# Nanobody variants against bacterial thioredoxin

Target, bacterial thioredoxin: MSQAVKPLKTQDFETEVLNNSKPVLLDFWAPWCGPCRMAKPILEQAAATFGDTVEVRTVNVDEEPALARAFGVQSIPTMVLMKDGKPIDAWVGVQPYDALVKRVESKAGLPPRVLRLN

Starting nanobody, numbered sequentially along the chain: QVQLVETGGGLVQPGGSLRLSCTASGFTVEDFMMNWVRQAPGKGLEWLSLIIGPEDIKSYADSVKGRFTISRDNAKNTLYLQMNSLQPDDTAVYFCARYFVGAGGSGDPLRLHWGQGTQVTVSS

Structure prediction before any mutation:
Amino acid sequence: MSQAVKPLKTQDFETEVLNNSKPVLLDFWAPWCGPCRMAKPILEQAAATFGDTVEVRTVNVDEEPALARAFGVQSIPTMVLMKDGKPIDAWVGVQPYDALVKRVESKAGLPPRVLRLN
Amino acid sequence: QVQLVETGGGLVQPGGSLRLSCTASGFTVEDFMMNWVRQAPGKGLEWLSLIIGPEDIKSYADSVKGRFTISRDNAKNTLYLQMNSLQPDDTAVYFCARYFVGAGGSGDPLRLHWGQGTQVTVSS
């Protein structure tokens, strides 16, 4: 559970995101955000599916306002996919599990999930 | 109103150097992840470099690492790209850009605010 979806602090962004050899999916959220709570179990399921191929990290916008500002986040939940030291995709709102996984795998250049058990 | 204005492009010989500038208005460059991208004739956008926050965390594309340096002057609200060892393949229009996620709804793409660009031509 804790290895699957972990919080990210601003001070760790460079080493754990920019310098990460794996794609990193960032979830910008807040405790007061109802839709963010609906997204959390979907993210946990996706993180389990990704295993070692994609890291999933959460960014609490109340605790890490500088990160949220740096990405221009204007509404939550907001997802940002990072790869090779840069953002490669982003979207706002809750996505169903299948759509989330398909989008991440396609953008990150991973094999389609159809070659794995659903 | 967000505005970015790139300057400093021009014609240089192979092996030469240029420094591009990007002056921002409507926001503080130190608060945002700022980027340089380029578009060569007939090609798509290529991401080059970014700089984040007051700690000046930097990242570079492999194609420019070691030759290009991103920096920021917060007093002038200006982003720079120092380009050394330029080659003909570096010929492009160069843009500074600020990423943001639009407020259009579920699934909106990553968006860029960018300037009009500045032309860099590397030719003998």

All structures and outcomes below were computed with a structural model, so they are plausible predictions rather than measurements.

## Variant 1: V101K

V101K, in CDR3, was predicted to destabilize the complex relative to the starting design, which remained the reference. The valine had rested against target strand residues T78, A90, W91 and V92. With lysine, the binder could not be placed reliably, so its new contacts were unknown. A long, charged side chain probably suited this largely nonpolar patch poorly.

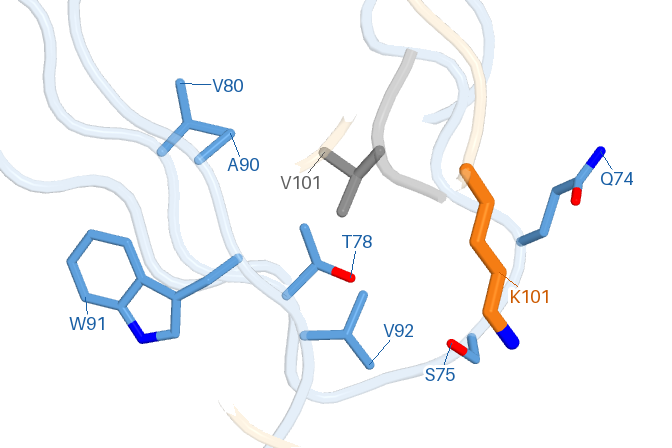
V101K, with the old side chain in gray, the new one in orange, and target residues including T78, A90, W91 and V92 in blue. In every panel, a dashed line is a polar contact in that particular model; the description keeps to bonds found in a majority of the models.

## Variant 2: F32Y

The CDR1 change F32Y left the modelled interaction about the same and was not kept. Phenylalanine had lain against target loop residue G72, whereas tyrosine only grazed R69, A70 and G72. Binder D31 also lost its backbone hydrogen bond to target A70, at no evident net cost.

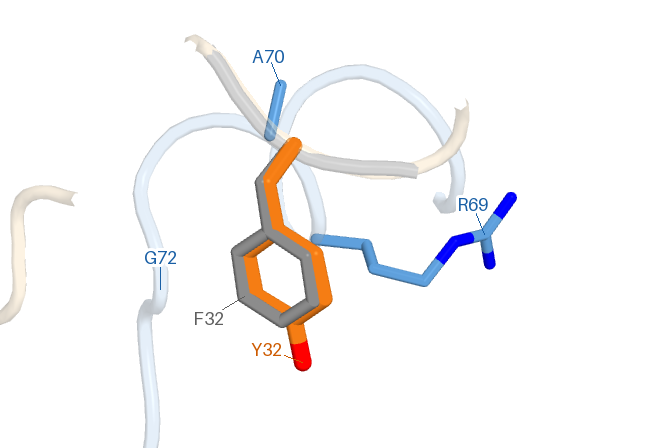
F32Y beside target R69, A70 and G72.

## Variant 3: F32W

F32W was expected neither to help nor to hurt, so the reference stood. Tryptophan preserved the contact with target G72, while binder V101 lost its contact with target V92. The position apparently had room for a larger ring but offered it no new partner.

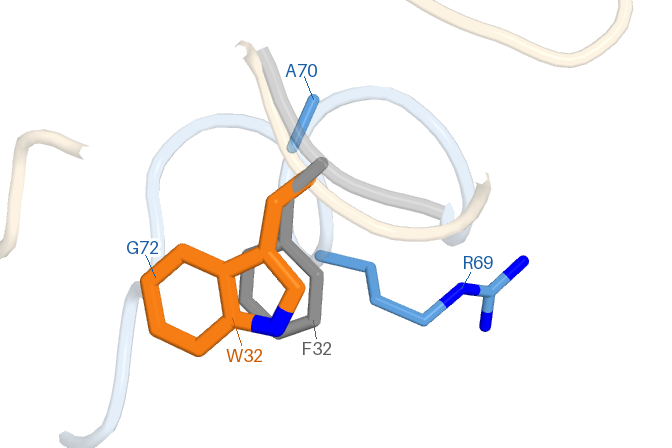
F32W with target R69, A70 and G72.

## Variant 4: D31Q and S106V

Pairing D31Q in CDR1 with S106V in CDR3 made little difference to predicted stability, and neither was retained. Glutamine still leaned on target R69 but lacked the backbone hydrogen bond to A70. Serine had skimmed target V92 and Q95, and valine only skimmed V92, G93 and V94, suggesting that little of its nonpolar surface was buried. Binder V101 again lost contact with target V92.

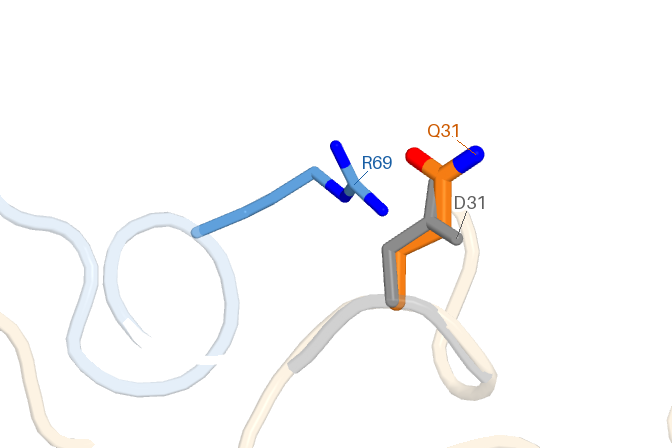
D31Q next to target R69.

## Variant 5: Y99F

With Y99F in CDR3, the modelled interaction got stronger, and this variant became the reference. Tyrosine had contacted target P87; phenylalanine reached both P87 and the helix residue F71. Removing the hydroxyl probably let the ring settle among these nonpolar side chains without burying a polar group. Elsewhere, binder L110 gained contact with target I88, while binder M33 and V101 lost their packing against target A70 and V92, respectively.

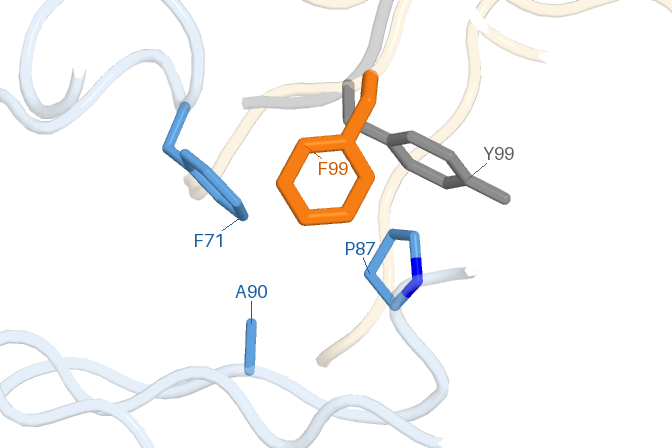
Y99F among target F71, P87 and A90.

## Variant 6: F32H and P109I

Together, F32H in CDR1 and P109I in CDR3 were expected to hurt, and both were dropped. Histidine gave up the contact with target G72 and only brushed R69 and A70. Proline had lightly touched target D89, A90 and R103, whereas isoleucine lay against A90, W91 and V92 and formed a backbone hydrogen bond with A90. The smaller, more polar ring at 32 may have outweighed those gains, but the two effects were not separated.

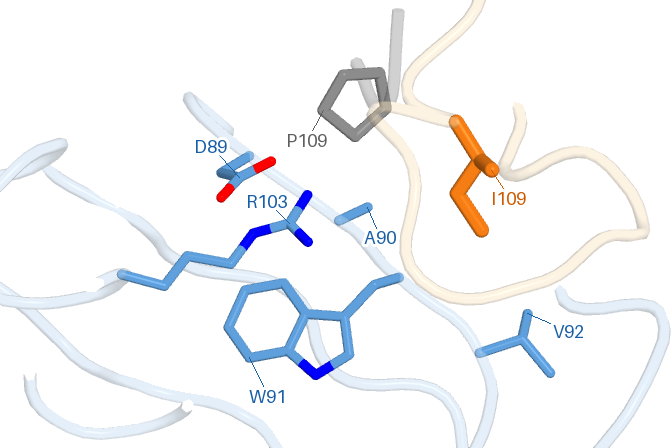
P109I with target D89, A90, W91, V92 and R103.

## Variant 7: F32G and M33L

The adjacent CDR1 changes F32G and M33L were predicted to destabilize the complex greatly, leaving the reference in place. Glycine lost target G72 and made only faint contact with A70. Leucine reproduced methionine's backbone hydrogen bond to target A70 and its contacts with F71 and P87. Losing the ring may have loosened the loop, although a poorer fit of branched leucine could not be excluded.

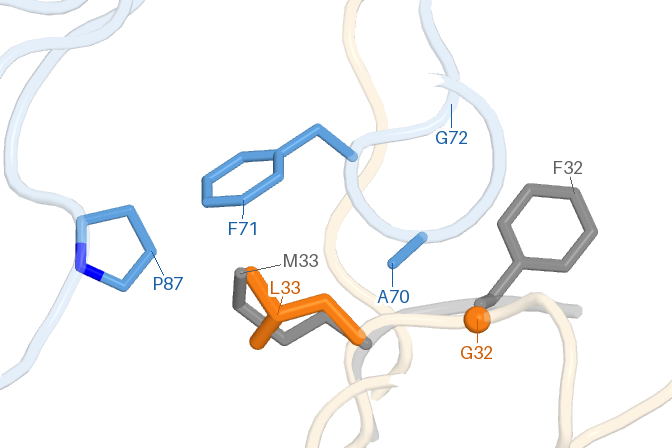
F32G and M33L near target A70, F71, G72 and P87.

## Variant 8: D56A

D56A, in CDR2, made the modelled interaction much stronger and joined Y99F in the reference. Neither aspartate nor alanine touched the target consistently, so direct contacts did not explain the result. Elsewhere, binder I52 gained target F71, F99 gained V80, and F100 gained Q74, while binder L50 and L110 lost target K86 and I88, respectively. Removing the charge may have let the loop reseat, or eased repulsion from target E14, which lay against neighbouring binder I57.

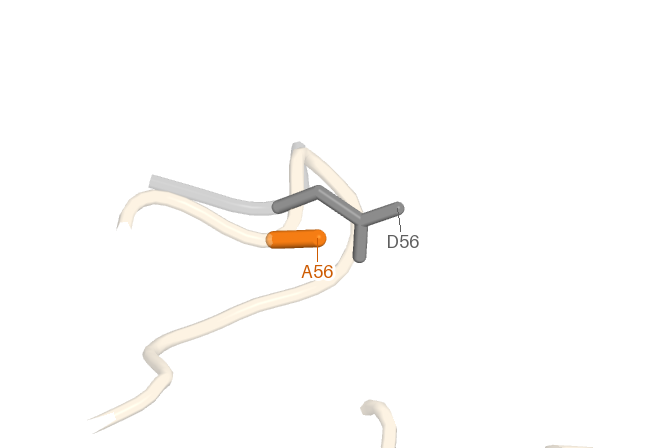
D56A, with no target residue near enough to be drawn.

## Variant 9: G53V and I57K

The modelled interaction weakened with G53V and I57K, both in CDR2, and the pair was set aside. Lysine kept isoleucine's contact with target helix residue E14 and added a salt bridge to it. Valine, like glycine, scarcely reached target A70. Binder P54 gained target T10, and binder F100 lost target Q74. These contacts did not clearly account for the decline; perhaps valine strained the loop, or the salt bridge failed to repay the cost of shedding water.

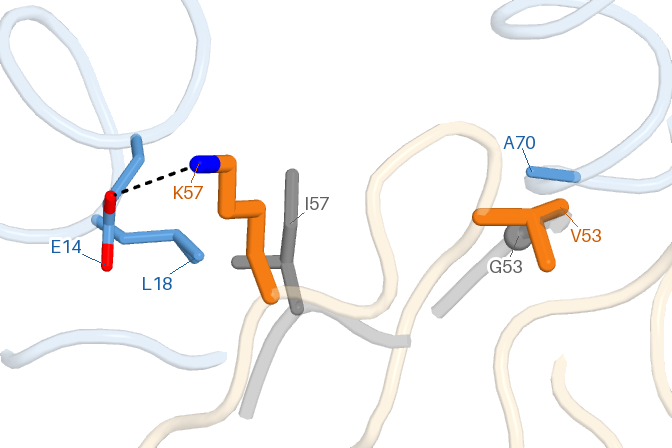
G53V and I57K with target E14, L18 and A70.

## Variant 10: F32Y and F100G

Combining F32Y in CDR1 with F100G in CDR3 was predicted to stabilize the complex, and both entered the reference. Tyrosine again traded firm contact with target G72 for light contact with R69, A70 and G72. Binder F100 had rested on target G72 and Q74, while glycine merely grazed F71.

The thinner contacts did not explain the gain. F32Y alone had been neutral in the starting design, hinting that glycine relaxed CDR3 or that the changes cooperated, but F100G was never tried alone.

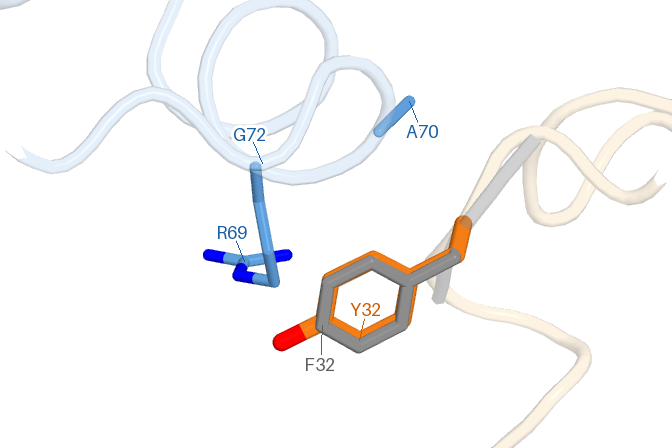
F32Y alongside target R69, A70 and G72.

## Variant 11: N35D

N35D, in CDR1, was expected to hurt and was not carried forward. Asparagine had just reached target P87, whereas aspartate had no consistent target contact. Binder L50 regained target K86. A negative charge may have been costly so near the nonpolar patch around P87.

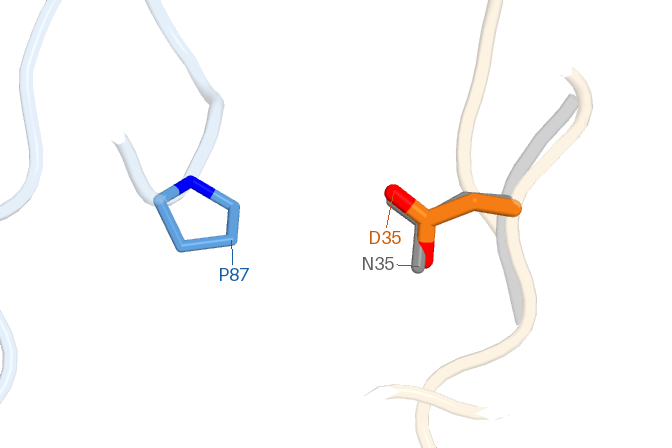
N35D near target P87.

## Variant 12: D31W

Predicted stability was essentially unchanged by D31W in CDR1, and the reference held. Tryptophan lay against target R69 as aspartate had, but the backbone hydrogen bond to A70 disappeared. Together with variant 4, this suggested that position 31 did not require a negative charge.

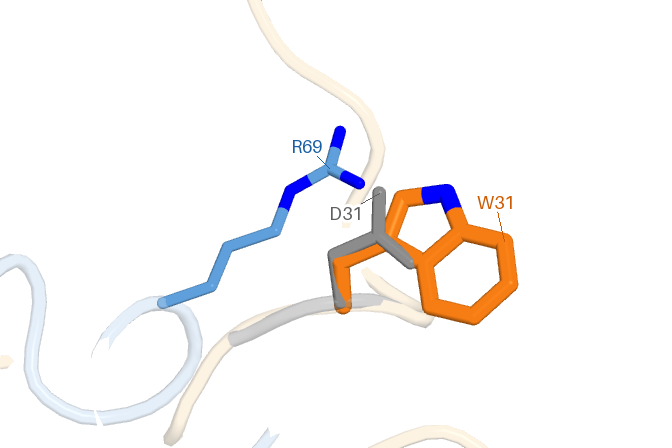
D31W beside target R69.

## Variant 13: Y32P and G105N

With Y32P in CDR1 and G105N in CDR3, the modelled interaction became far weaker, so neither was kept. Proline retained slight contact with target R69 and A70 but not G72. Asparagine lost the backbone hydrogen bond that glycine had made to target R103 and found no lasting replacement.

The binder also shifted on the target: D31 lost its hydrogen bond to target A70, P109 came away from A90, and L50 met K86. Proline restricts the backbone, and replacing glycine does too, so either loop may have been distorted.

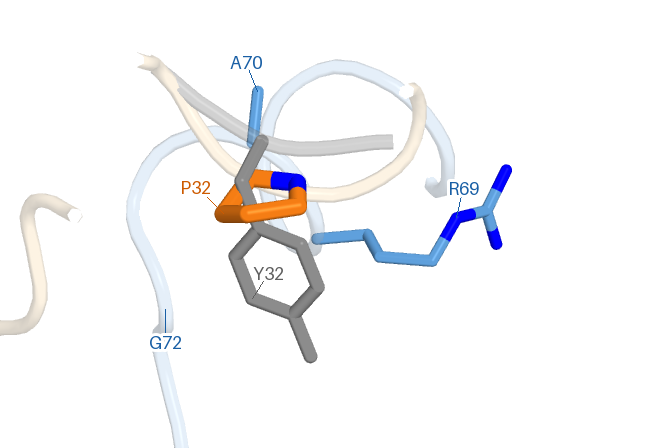
Y32P with target R69, A70 and G72.

## Variant 14: M33V and G105P

M33V in CDR1 plus G105P in CDR3 was expected to hurt severely, and the reference stayed. Valine kept the backbone hydrogen bond to target A70 and sat against A70 and F71, but no longer reached P87. Proline lost the hydrogen bond to target R103 and made no steady contact. The shorter side chain, the stiffer loop or both could have been responsible.

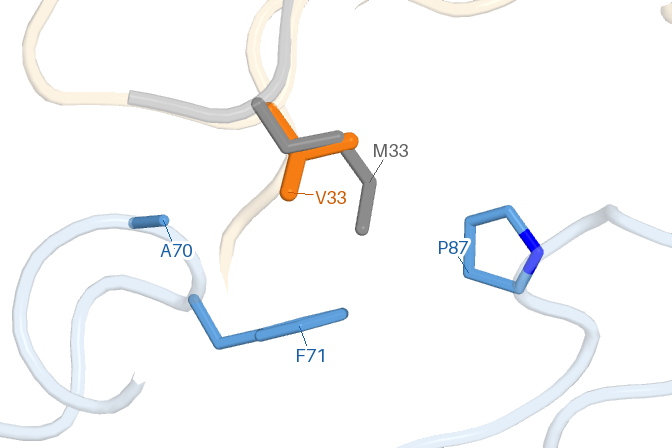
M33V with target A70, F71 and P87.

## Variant 15: G102Y

G102Y, in CDR3, had no appreciable effect on the modelled interaction and was not adopted. Tyrosine, like glycine, only brushed target V92, so the added ring apparently found no useful surface.

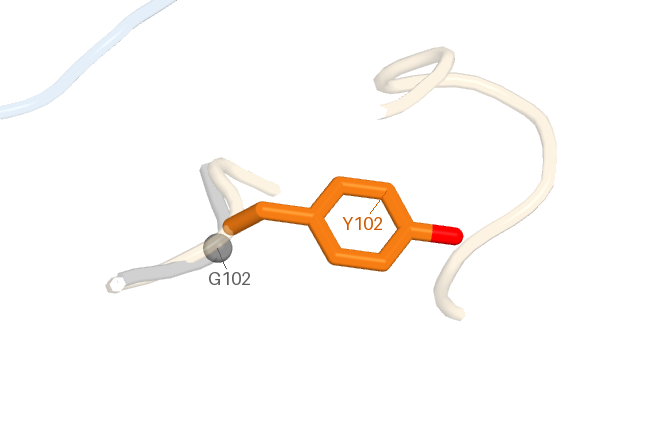
G102Y, with no target residue close enough to be shown.

## Final design: F32Y, D56A, Y99F and F100G

Variant 10 was the best overall, with a far stronger modelled interaction than the starting design and a confidently predicted interface.

Final sequence: QVQLVETGGGLVQPGGSLRLSCTASGFTVEDYMMNWVRQAPGKGLEWLSLIIGPEAIKSYADSVKGRFTISRDNAKNTLYLQMNSLQPDDTAVYFCARFGVGAGGSGDPLRLHWGQGTQVTVSS

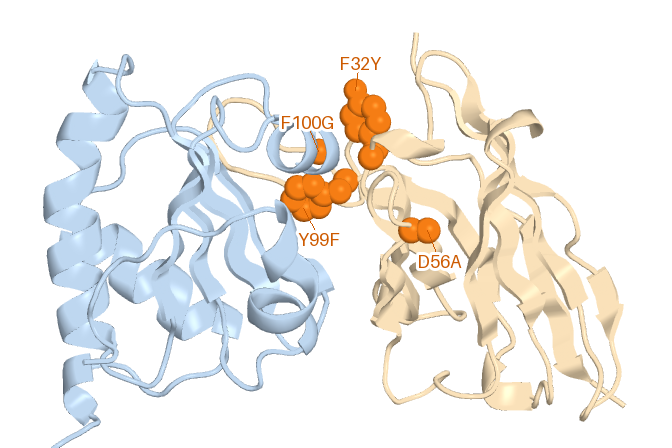
The whole final complex, with the target in pale blue, the binder in pale orange, and side chains that differ from the start as orange spheres.

## What this target wants from a binder

The predictions favored nonpolar side chains across the target's helices and strands. Binder M33 covered target F71 and P87, F99 met those plus V80 and A90, and I52 covered F13, A70 and F71. Binder V101 occupied the target patch of T78, A90, W91 and V92, with P109 also on A90. Phenylalanine was preferred to tyrosine at 99, and valine to lysine at 101.

Hydrogen bonds involving the backbone tied binder D31 and M33 to target A70, S59 to G85, and G105 to R103. Binder W47 and I57 added contacts with target K86 and E14, respectively.

In the binder's loops, the predictions strongly favored alanine over aspartate at 56, and also favored glycine at 100 when paired with tyrosine at 32. Position 32 accepted phenylalanine, tyrosine or tryptophan, while extra bulk at 31 or 102 brought nothing.

The predictions argued against lysine at 101 and aspartate at 35. They also disfavored histidine, glycine or proline at 32, replacement of M33 or G105, and G53V with I57K, though all of that evidence came from paired changes. An added hydrogen bond or salt bridge did not guarantee a stronger modelled interaction.